Student: The target is a DUF6966 domain-containing protein from Actinomycetes, and its binding site seems to pull in several directions. Helices offer arginines, a tryptophan, a histidine and an asparagine, while a nearby loop mixes glycines with greasy leucines and methionines and a lone aspartate. A binder has to satisfy positive charge, fill oily patches and hydrogen-bond to exposed polar groups, all at once. The starting point is an antibody Fv, with a heavy chain (HC) and a light chain (LC).

Target sequence: MKPEDVRDDVARLAELLGEAVTLLERYGETRWASLLSASKRELLAGDAHGLLRLQNAFGGMGSLNDLLIMEANGHPVQRDDERNVNERLTALRSEISQLARKPSFDA

Starting HC and LC: VH: QVQLQQSGAELMKPGASVKISCKSTGYKLKYRIMEWIKQRPGHGLEWIGEILPYRDKTNYNEKFKGKATFTADTSSNTAYMQLSSLTFEDSAVYYCARPARPSSRSAMDYWGQGTSVTVSS VL: DIVMTQSPSSLSASLGGRVTITCKASQDIFDDVGWYQHRPGKGPRLLIHYAGDLAPGIPSRFSGGGSGRDYSFNISNLEPEDIATYYCLQYSSGSTFGGGTKLEIK

Backbone model:
């Protein structure tokens, strides 16, 4: 496994985590935003705990994968915007999950 | 104001089934996780499991698989737990509770008043 | 399947005193731990969540801390209404209660 490939994957994952943190903070999900921000910081420092934290965030019922941003759940979002916001959240989650599962991280 | 109102106490015979209700007011149950907890006299609290109605997902503590079944009626804002094949060990107080956050991964901030189930011959 | 080992199982302390209760998780739970008070005849009451954050309306004489697998909960300036059983709860993967700690005040 090449060190450059791992470094590139970490950089891309950190970028995606930054975008996710911004979205989550905007819509009042401060706890999830804090968790992903910590994961991003740990990943950039080469701390293996960062990947473990991220994998835990996407695992199981009630994980980040189950999150819906909606006015009915108390989020500061207008009903007309809910679909677009959740589609964007889904796209970010999918790419983050895909990168976090790459073999370069398993080693 | 968030409230969880449970159905009343039940006296049951061994081998029967019982269904406990938990009606939510002050929020929409459809998009929130509901938790179920058991407390036997002289024992601590045990997590039974949880349901997320809009995804039609359940997650059971392995100990309670086959014993407990969760359902929800989102039109009446009511969650249900059915306990089957009752034994004396099922005698307990049962709680419903709601996690503080919509996306779970939070402690439960609102609890029902509890439903006492007594199984005796 | 995360096991929560809570210590001690019972505790006796004086009014105005201080007590500490601990929970050890079988794996890292990333601060996803809460602490509950359960008085006889009442429902459980959330005191602390996310290891150290006070729940709304809870006085600051209750506190919590820890990280990784090792978490603690403290009550200072004990009052008569603090007689109860206390539980930790992990909510990182499913949920698991600790075995509980019965607190008596003499």
């Amino acid at each position: 496994m090449k060190p450059e490939d791992v470094r590139d994957d970490v950089a891309r994952l950190a970028e995606l985590l930054g975008e996710a943190v911004t979205l989550l903070e905007r819509y009042g999900e401060t706890r999830w935003a804090s968790l992903l921000s910590a994961s991003k910081r740990e990943l950039l420092a080469g701390d293996a705990h960062g990947l473990l934290r991220l994998q835990n965030a996407f695992g199981g019922m009630g994980s980040l994968n189950d999150l819906l941003i909606m006015e009915a759940n108390g989020h500061p979002v207008q009903r007309d915007d809910e679909r677009n916001v959740n589609e964007r959240l889904t796209a970010l989650r999918s790419e983050i999950s895909q990168l976090a599962r790459k073999p370069s991280f398993d080693a | 104001q968030v409230q969880l109102q449970q159905s009343g106490a039940e006296l049951m015979k061994p081998g029967a089934s019982v269904k406990i209700s938990c009606k939510s007011t002050g929020y929409k149950l459809k998009y929130r996780i509901m938790e179920w907890i058991k407390q036997r006299p002289g024992h601590g609290l045990e997590w039974i499991g949880e349901i997320l109605p809009y995804r039609d997902k359940t997650n059971y503590n392995e100990k309670f698989k086959g014993k407990a079944t969760f359902t929800a009626d989102t039109s009446s804002n009511t969650a249900y737990m059915q306990l089957s094949s009752l034994t004396f060990e099922d005698s307990a107080v049962y709680y419903c509770a709601r996690p503080a956050r919509p996306s779970s991964r939070s402690a439960m901030d609102y609890w029902g008043q509890g439903t006492s189930v007594t199984v005796s011959s | 399947d995360i096991v929560m080992t809570q210590s001690p199982s019972s505790l006796s302390a004086s009014l105005g005193g201080r007590v500490t209760i601990t929970c050890k998780a079988s794996q890292d739970i990333f601060d996803d731990v809460g602490w509950y008070q359960h008085r006889p005849g009442k429902g459980p009451r959330l005191l602390i969540h996310y290891a150290g954050d006070l729940a709304p309306g809870i006085p600051s004489r209750f506190s919590g801390g820890g990280s990784g697998r090792d978490y603690s909960f403290n009550i200072s300036n004990l009052e008569p209404e603090d007689i109860a059983t206390y539980y930790c709860l992990q909510y990182s993967s499913g949920s698991t209660f600790g075995g509980g700690t019965k607190l008596e005040i003499k």

Tutor: Residues are numbered sequentially along each chain. Everything we discuss is computed, not measured: a structure prediction model scores the interface, and the effect of each sequence change is inferred from that score.

In the starting model, CDR-H1 and CDR-H2 cover the loop. HC Y31 and Y54 lie against the target's L68, HC I33 meets its M61, and HC R55 and K57 form salt bridges with its D66. On the helices, LC F30 sits among the target's H49, L52, R53 and N56, and LC D32 pairs with its R31. CDR-H3 runs between the two regions, with HC R105 bonding to the backbone of the target's N56 and G59. Each trial changes the best design so far, which we call the reference.

Student: Start with CDR-H3. For the HC S103G variant, which way does binding to the target move?

Tutor: Downward: binding is predicted to deteriorate, so the starting design remains the reference. S103 rests against the target's L67. G103 makes only glancing contact there and with neighbours such as W32 and D66. The likely reason is that glycine has no side chain with which to hold that contact.

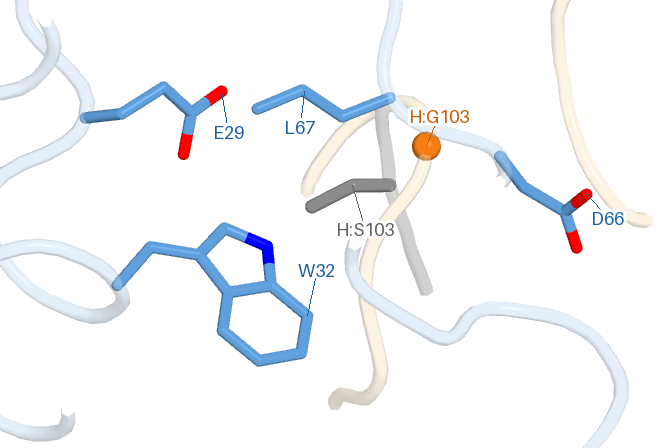
In HC S103G, the old side chain is gray, the new residue orange, and the target's E29, W32, D66 and L67 blue. The close-ups each come from a single predicted structure, whose polar contacts are dashed; only those that persist from model to model count as bonds in the text.

Student: Now CDR-L3. Suppose someone swaps in LC S92N. Is that an upgrade for binding?

Tutor: Yes, a predicted upgrade, and N92 is carried forward into the reference. S92 already hydrogen-bonds to the target's N56, and N92 keeps that bond. Alongside it, HC R105 gains a hydrogen bond to N56, while HC N59 loses its packing on M61. Perhaps asparagine's longer polar side chain suits the polar N56 better than serine's short one.

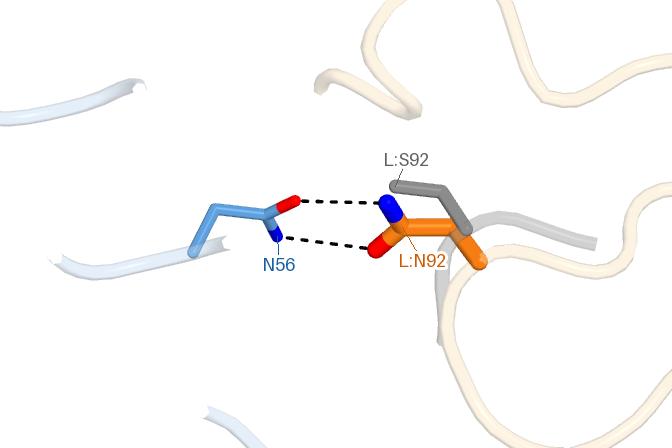
LC S92N is shown beside the target's N56.

Student: I'm planning to introduce HC R105T, back in CDR-H3. What happens to binding?

Tutor: Binding is expected to decrease, so R105 stays. In the reference, R105 packs on the target's W32, hydrogen-bonds to N56 through both that residue's backbone and its side chain, and shares a backbone-to-backbone bond with G62. T105 only grazes G62. Threonine is probably too short to replace what the long arginine does.

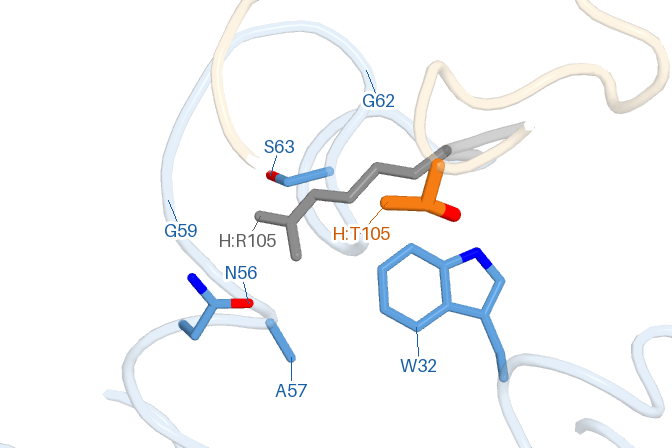
HC R105T is shown with the target's W32, N56, A57, G59, G62 and S63.

Student: Before I put HC R105T + LC N92S on the order sheet, tell me: does the pair hurt binding? The second substitution puts back the starting serine.

Tutor: Yes, binding is predicted to suffer badly, and the reference is unchanged. The model cannot place either new residue with confidence, so their contacts can't be read. R105T alone gives a plain loss and the pair a large one, which suggests that restoring the serine adds to the damage. Both substitutions remove polar reach around the target's N56.

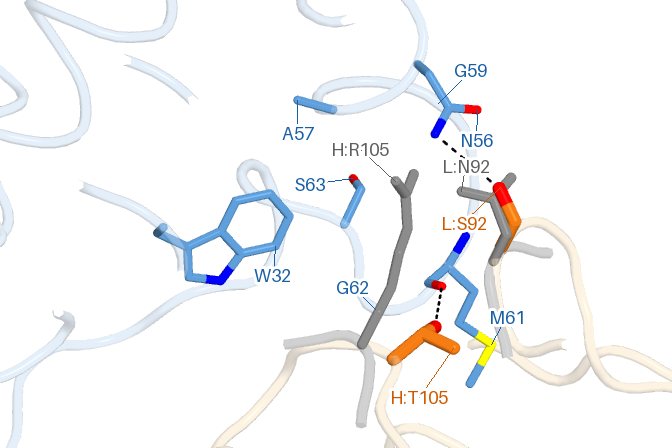
HC R105T + LC N92S is shown with the target's W32, N56, A57, G59, M61, G62 and S63.

Student: Should I prioritize HC R101Q, also in CDR-H3, when choosing which binders to make?

Tutor: Yes, on the predictions: binding is expected to rise, and Q101 joins the reference. The starting model pairs R101 with the target's E29, but in the current reference it lies against R31 instead. Q101 has no lasting contact with the target at all. A plausible reading is that neutral glutamine relieves the repulsion between two arginines.

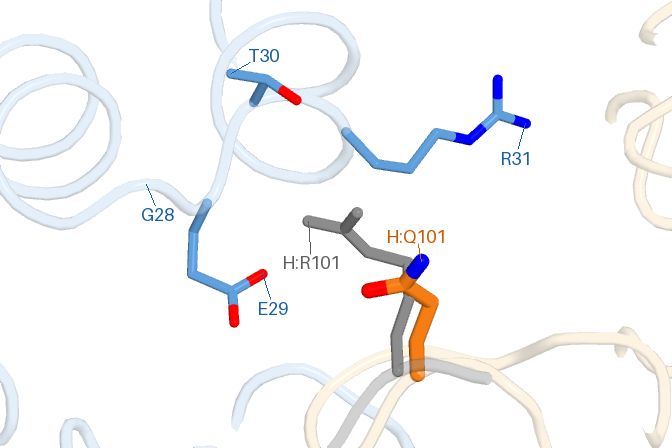
HC R101Q is shown with the target's G28, E29, T30 and R31.

Student: For the HC L29I variant in CDR-H1, what is the direction of any change?

Tutor: No directional change is predicted, and L29 stays. Neither residue has a steady contact with the target. The swap also trades one greasy side chain for another of the same size, so there is little reason to expect an effect.

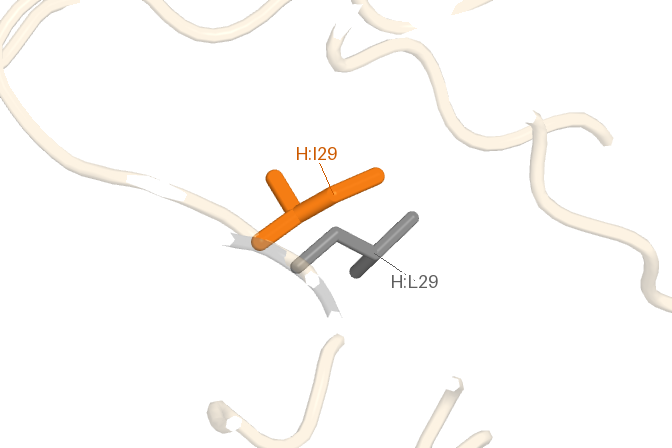
HC L29I is shown, with no target residue close enough to be drawn.

Student: Suppose someone swaps in HC S103T, at the position where glycine was tried. Would that be an upgrade?

Tutor: No, the model calls it more of a wash, and S103 stays in the reference. The contacts do shift. S103 hydrogen-bonds to the target's E29, bonds to W32 through its own backbone, and packs on L67. T103 keeps the L67 packing, adds G62, and hydrogen-bonds to G62's backbone. Threonine is still small and polar, so one set of contacts may simply stand in for the other.

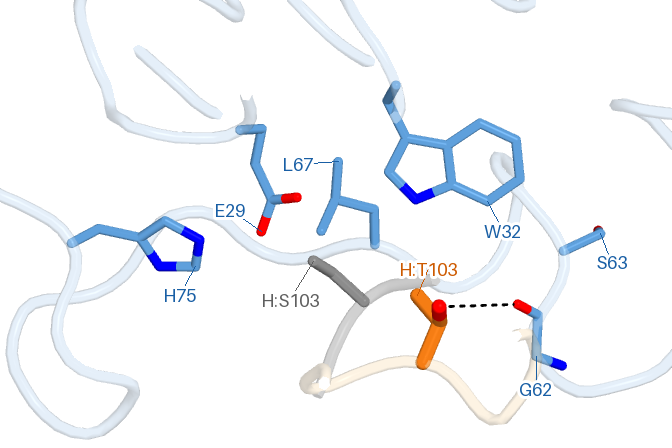
HC S103T is shown with the target's E29, W32, G62, S63, L67 and H75.

Student: I'm planning to introduce LC A51G in CDR-L2. What happens to binding?

Tutor: Binding stays put in the prediction, and A51 is kept. Neither the alanine nor the glycine has a steady contact with the target. Losing one methyl group away from the interface probably costs little.

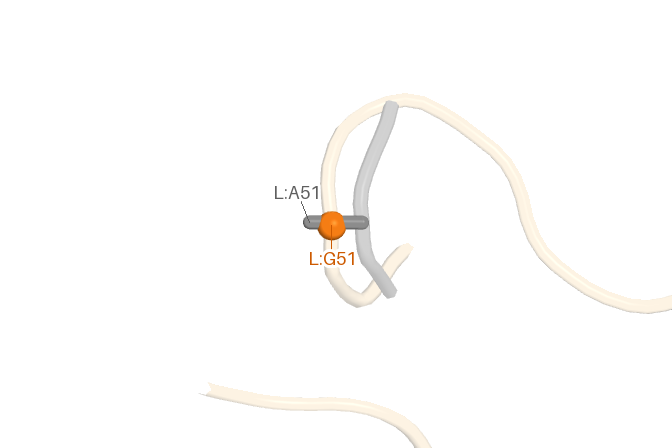
LC A51G is shown, with no target residue close enough to be drawn.

Student: Before I order LC N92S by itself, does it hurt binding to the target?

Tutor: Yes, binding is predicted to suffer, so N92 stays. S92 still hydrogen-bonds to the target's N56, but HC R105 loses its own bond to that side chain. This is the earlier S92N gain run backwards, now with Q101 in place. Again, the shorter serine seems to serve this polar spot less well.

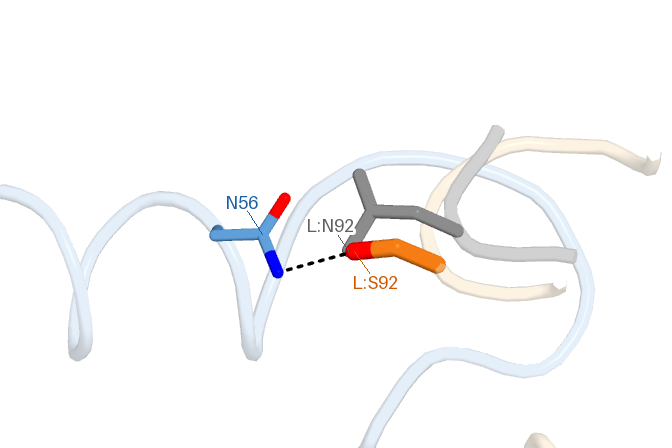
LC N92S is shown beside the target's N56.

Student: Should I prioritize LC D53T, in CDR-L2?

Tutor: No particular reason to: binding is predicted to be unchanged, and D53 remains. The substitution removes a negative charge, but neither residue has a steady contact with the target, so that charge probably isn't doing much here.

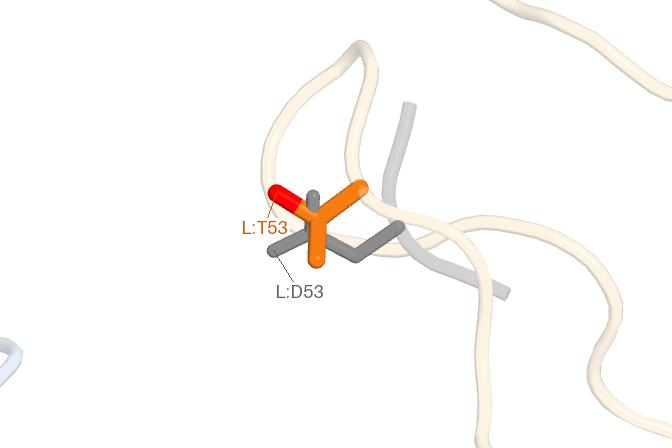
LC D53T is shown, with no target residue close enough to be drawn.

Student: For the HC I33L variant in CDR-H1, which way does binding go?

Tutor: Neither way, by the model's estimate, and I33 stays. I33 packs on the target's M61, whereas L33 touches M61 and G62 only lightly. Both are greasy side chains of equal size, which may be why the looser contact makes no visible difference.

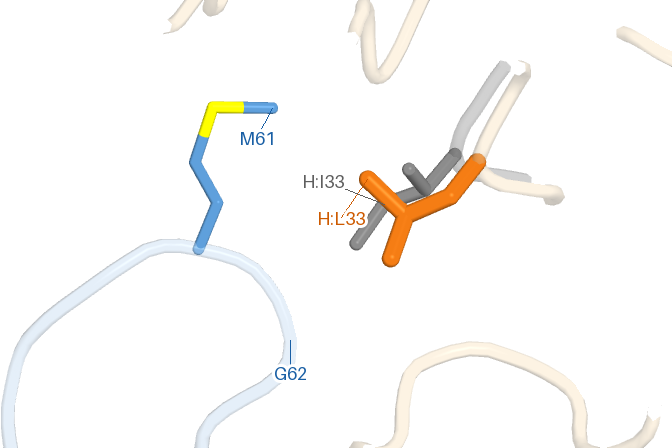
HC I33L is shown with the target's M61 and G62.

Student: Suppose someone swaps in LC F30E, in CDR-L1. Is that an upgrade?

Tutor: No, a predicted downgrade, and F30 stays. The glutamate does gain a salt bridge with the target's R53. In exchange, the design loses the phenylalanine's packing across H49, L52, R53 and N56, and LC D28 loses its hydrogen bond to H49. Elsewhere, HC L52 gains packing on M61 and HC S104 a backbone bond with G62. The likely lesson is that one new charge pair doesn't repay the loss of a broad aromatic surface.

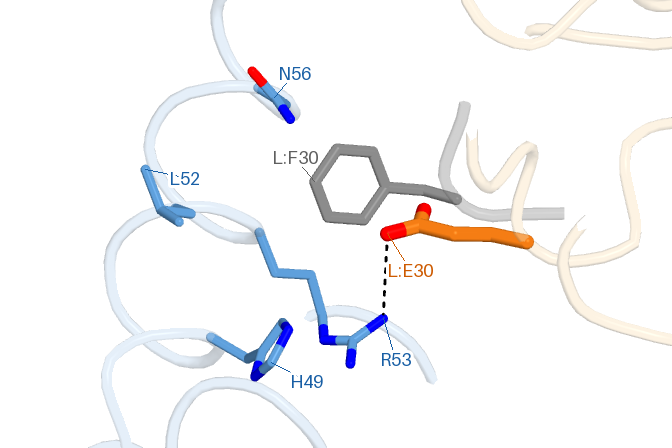
LC F30E is shown with the target's H49, L52, R53 and N56.

Student: I'm planning to introduce HC S104R in CDR-H3. What happens to binding?

Tutor: Binding is expected to decrease, so S104 is kept. S104 packs on the target's W32. R104 packs on W32 as well, but also on R31. The light chain rearranges around R31 too: LC D32 loses its salt bridge there while LC D53 gains one. A second positive charge beside R31 is probably unwelcome.

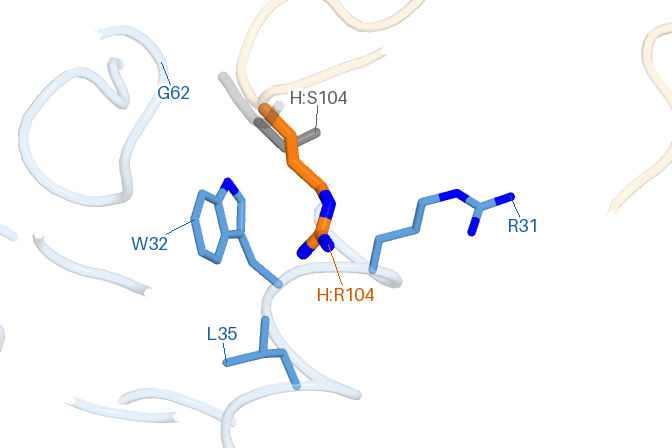
HC S104R is shown with the target's R31, W32, L35 and G62.

Student: Before I put HC S103N on the order sheet, does it hurt binding?

Tutor: No, it's predicted to be essentially neutral, and S103 stays. The serine's links to the target's E29 and W32 go, but N103 still packs on L67, adds D66, and hydrogen-bonds to the backbone of L68. As with threonine, a modest polar side chain seems able to find substitute contacts.

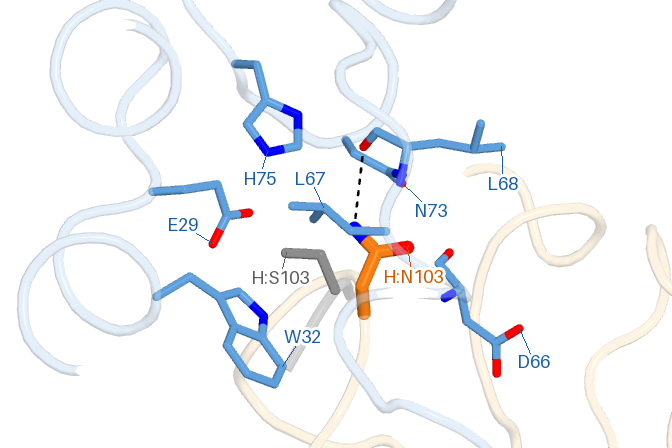
HC S103N is shown with the target's E29, W32, D66, L67, L68, N73 and H75.

Student: Should I prioritize HC P99N + S103T, both in CDR-H3?

Tutor: Yes, binding is predicted to rise, and both substitutions enter the reference. Residue 99 has no steady contact with the target before or after, and T103 makes only light contacts, mostly along the loop. The gains appear elsewhere: HC L52 packs on M61, HC R55 packs on D66, and HC S104 hydrogen-bonds to W32. Since S103T alone is neutral, P99N seems to matter, alone or in combination, but it has no trial of its own. Replacing a rigid proline may let the loop settle differently, though the contacts don't prove it.

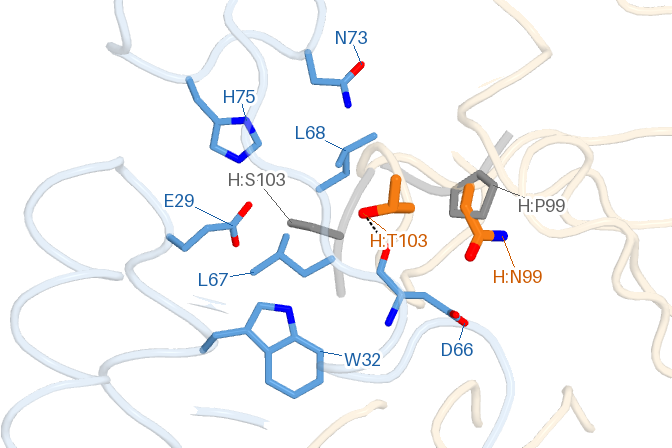
HC P99N + S103T is shown with the target's E29, W32, D66, L67, L68, N73 and H75.

Student: For the HC T103K + R105V variant, what is the direction of any change?

Tutor: Sharply downward: a large loss is predicted, and the reference keeps T103 and R105. K103 barely meets the target's R31, a residue of like charge. V105 packs on W32, G62 and S63, but R105's hydrogen bonds to N56, G59 and G62 are gone. So are HC Y54's bond to D66, HC S104's bond to W32 and HC L52's packing on M61. Valine can't make arginine's polar contacts, which fits the loss seen with R105T, but the two substitutions' shares can't be separated.

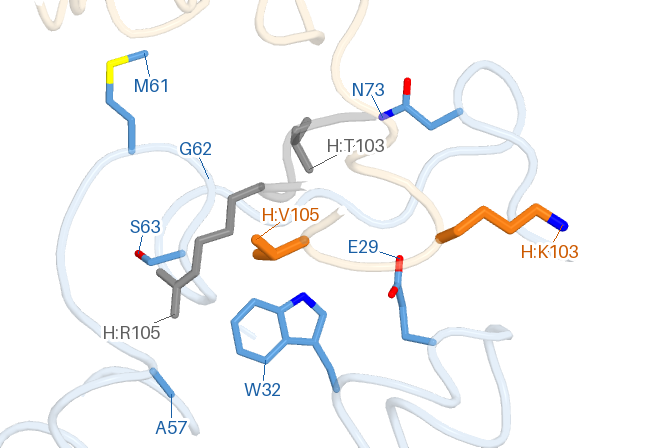
HC T103K + R105V is shown with the target's E29, W32, A57, M61, G62, S63 and N73.

Student: Suppose someone swaps in HC P102K + LC F30L. Would that be an upgrade?

Tutor: No, a severe downgrade by prediction, and neither is carried forward. K102 actually spreads its packing from the target's N73 to G74 and H75, and HC Y31 gains contact with N73. L30, however, keeps only N56, losing H49 and R53. LC D28's bond to H49 and HC R55's packing on D66 also disappear. Leucine lacks the flat aromatic ring, a likely part of the problem, but the pair doesn't show how much each substitution costs.

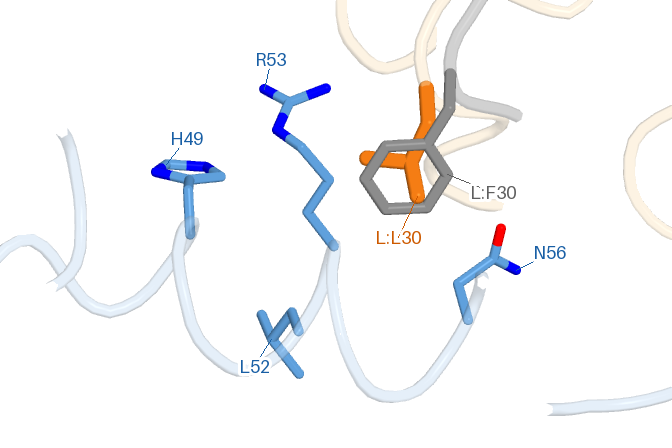
LC F30L, from the HC P102K + LC F30L trial, is shown with the target's H49, L52, R53 and N56.

Student: So which design ends up best overall?

Tutor: The reference from the HC P99N + S103T trial. Relative to the start it carries HC P99N, R101Q and S103T plus LC S92N, and its predicted improvement is large.

Final HC and LC: VH: QVQLQQSGAELMKPGASVKISCKSTGYKLKYRIMEWIKQRPGHGLEWIGEILPYRDKTNYNEKFKGKATFTADTSSNTAYMQLSSLTFEDSAVYYCARNAQPTSRSAMDYWGQGTSVTVSS VL: DIVMTQSPSSLSASLGGRVTITCKASQDIFDDVGWYQHRPGKGPRLLIHYAGDLAPGIPSRFSGGGSGRDYSFNISNLEPEDIATYYCLQYNSGSTFGGGTKLEIK

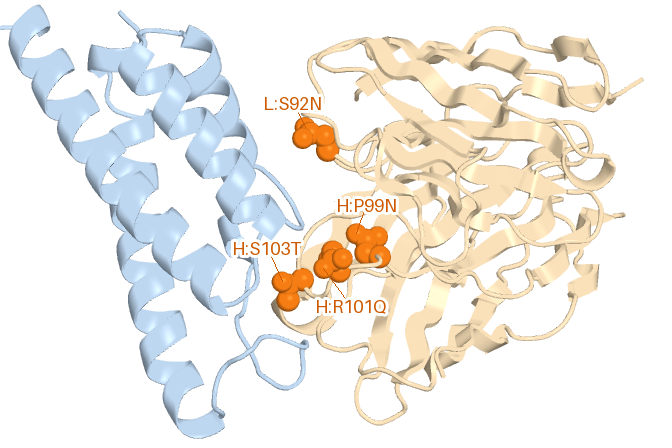
The whole final complex has the target in pale blue and the binder in pale orange, with side chains that differ from the start as orange spheres.

Student: What does this target want from a binder, then?

Tutor: The predictions favor a long, polar, positively charged side chain at HC 105, where arginine reaches N56, G59 and G62. Threonine there is worse, and valine appears only in a pair that fails badly. At LC 92 they favor asparagine over serine, facing N56. At LC 30 they favor an aromatic ring against the helices: glutamate loses ground, and leucine falls far behind, though only alongside P102K.

Near the target's R31, avoid adding positive charge. Removing it at HC 101 helps, and adding it at HC 104 hurts. At HC 103, serine, threonine and asparagine look interchangeable on their own, glycine is worse, and lysine is untested by itself. P99N is promising but never isolated, and P102K is equally unresolved.

The modelled salt bridges from HC R55 and K57 to D66, and the tyrosine contacts with L68, look worth keeping, although no trial alters those residues. HC 29, HC 33, LC 51 and LC 53 tolerate the single changes tried, so they offer freedom more than gain. Whether any of these designs really binds remains unknown.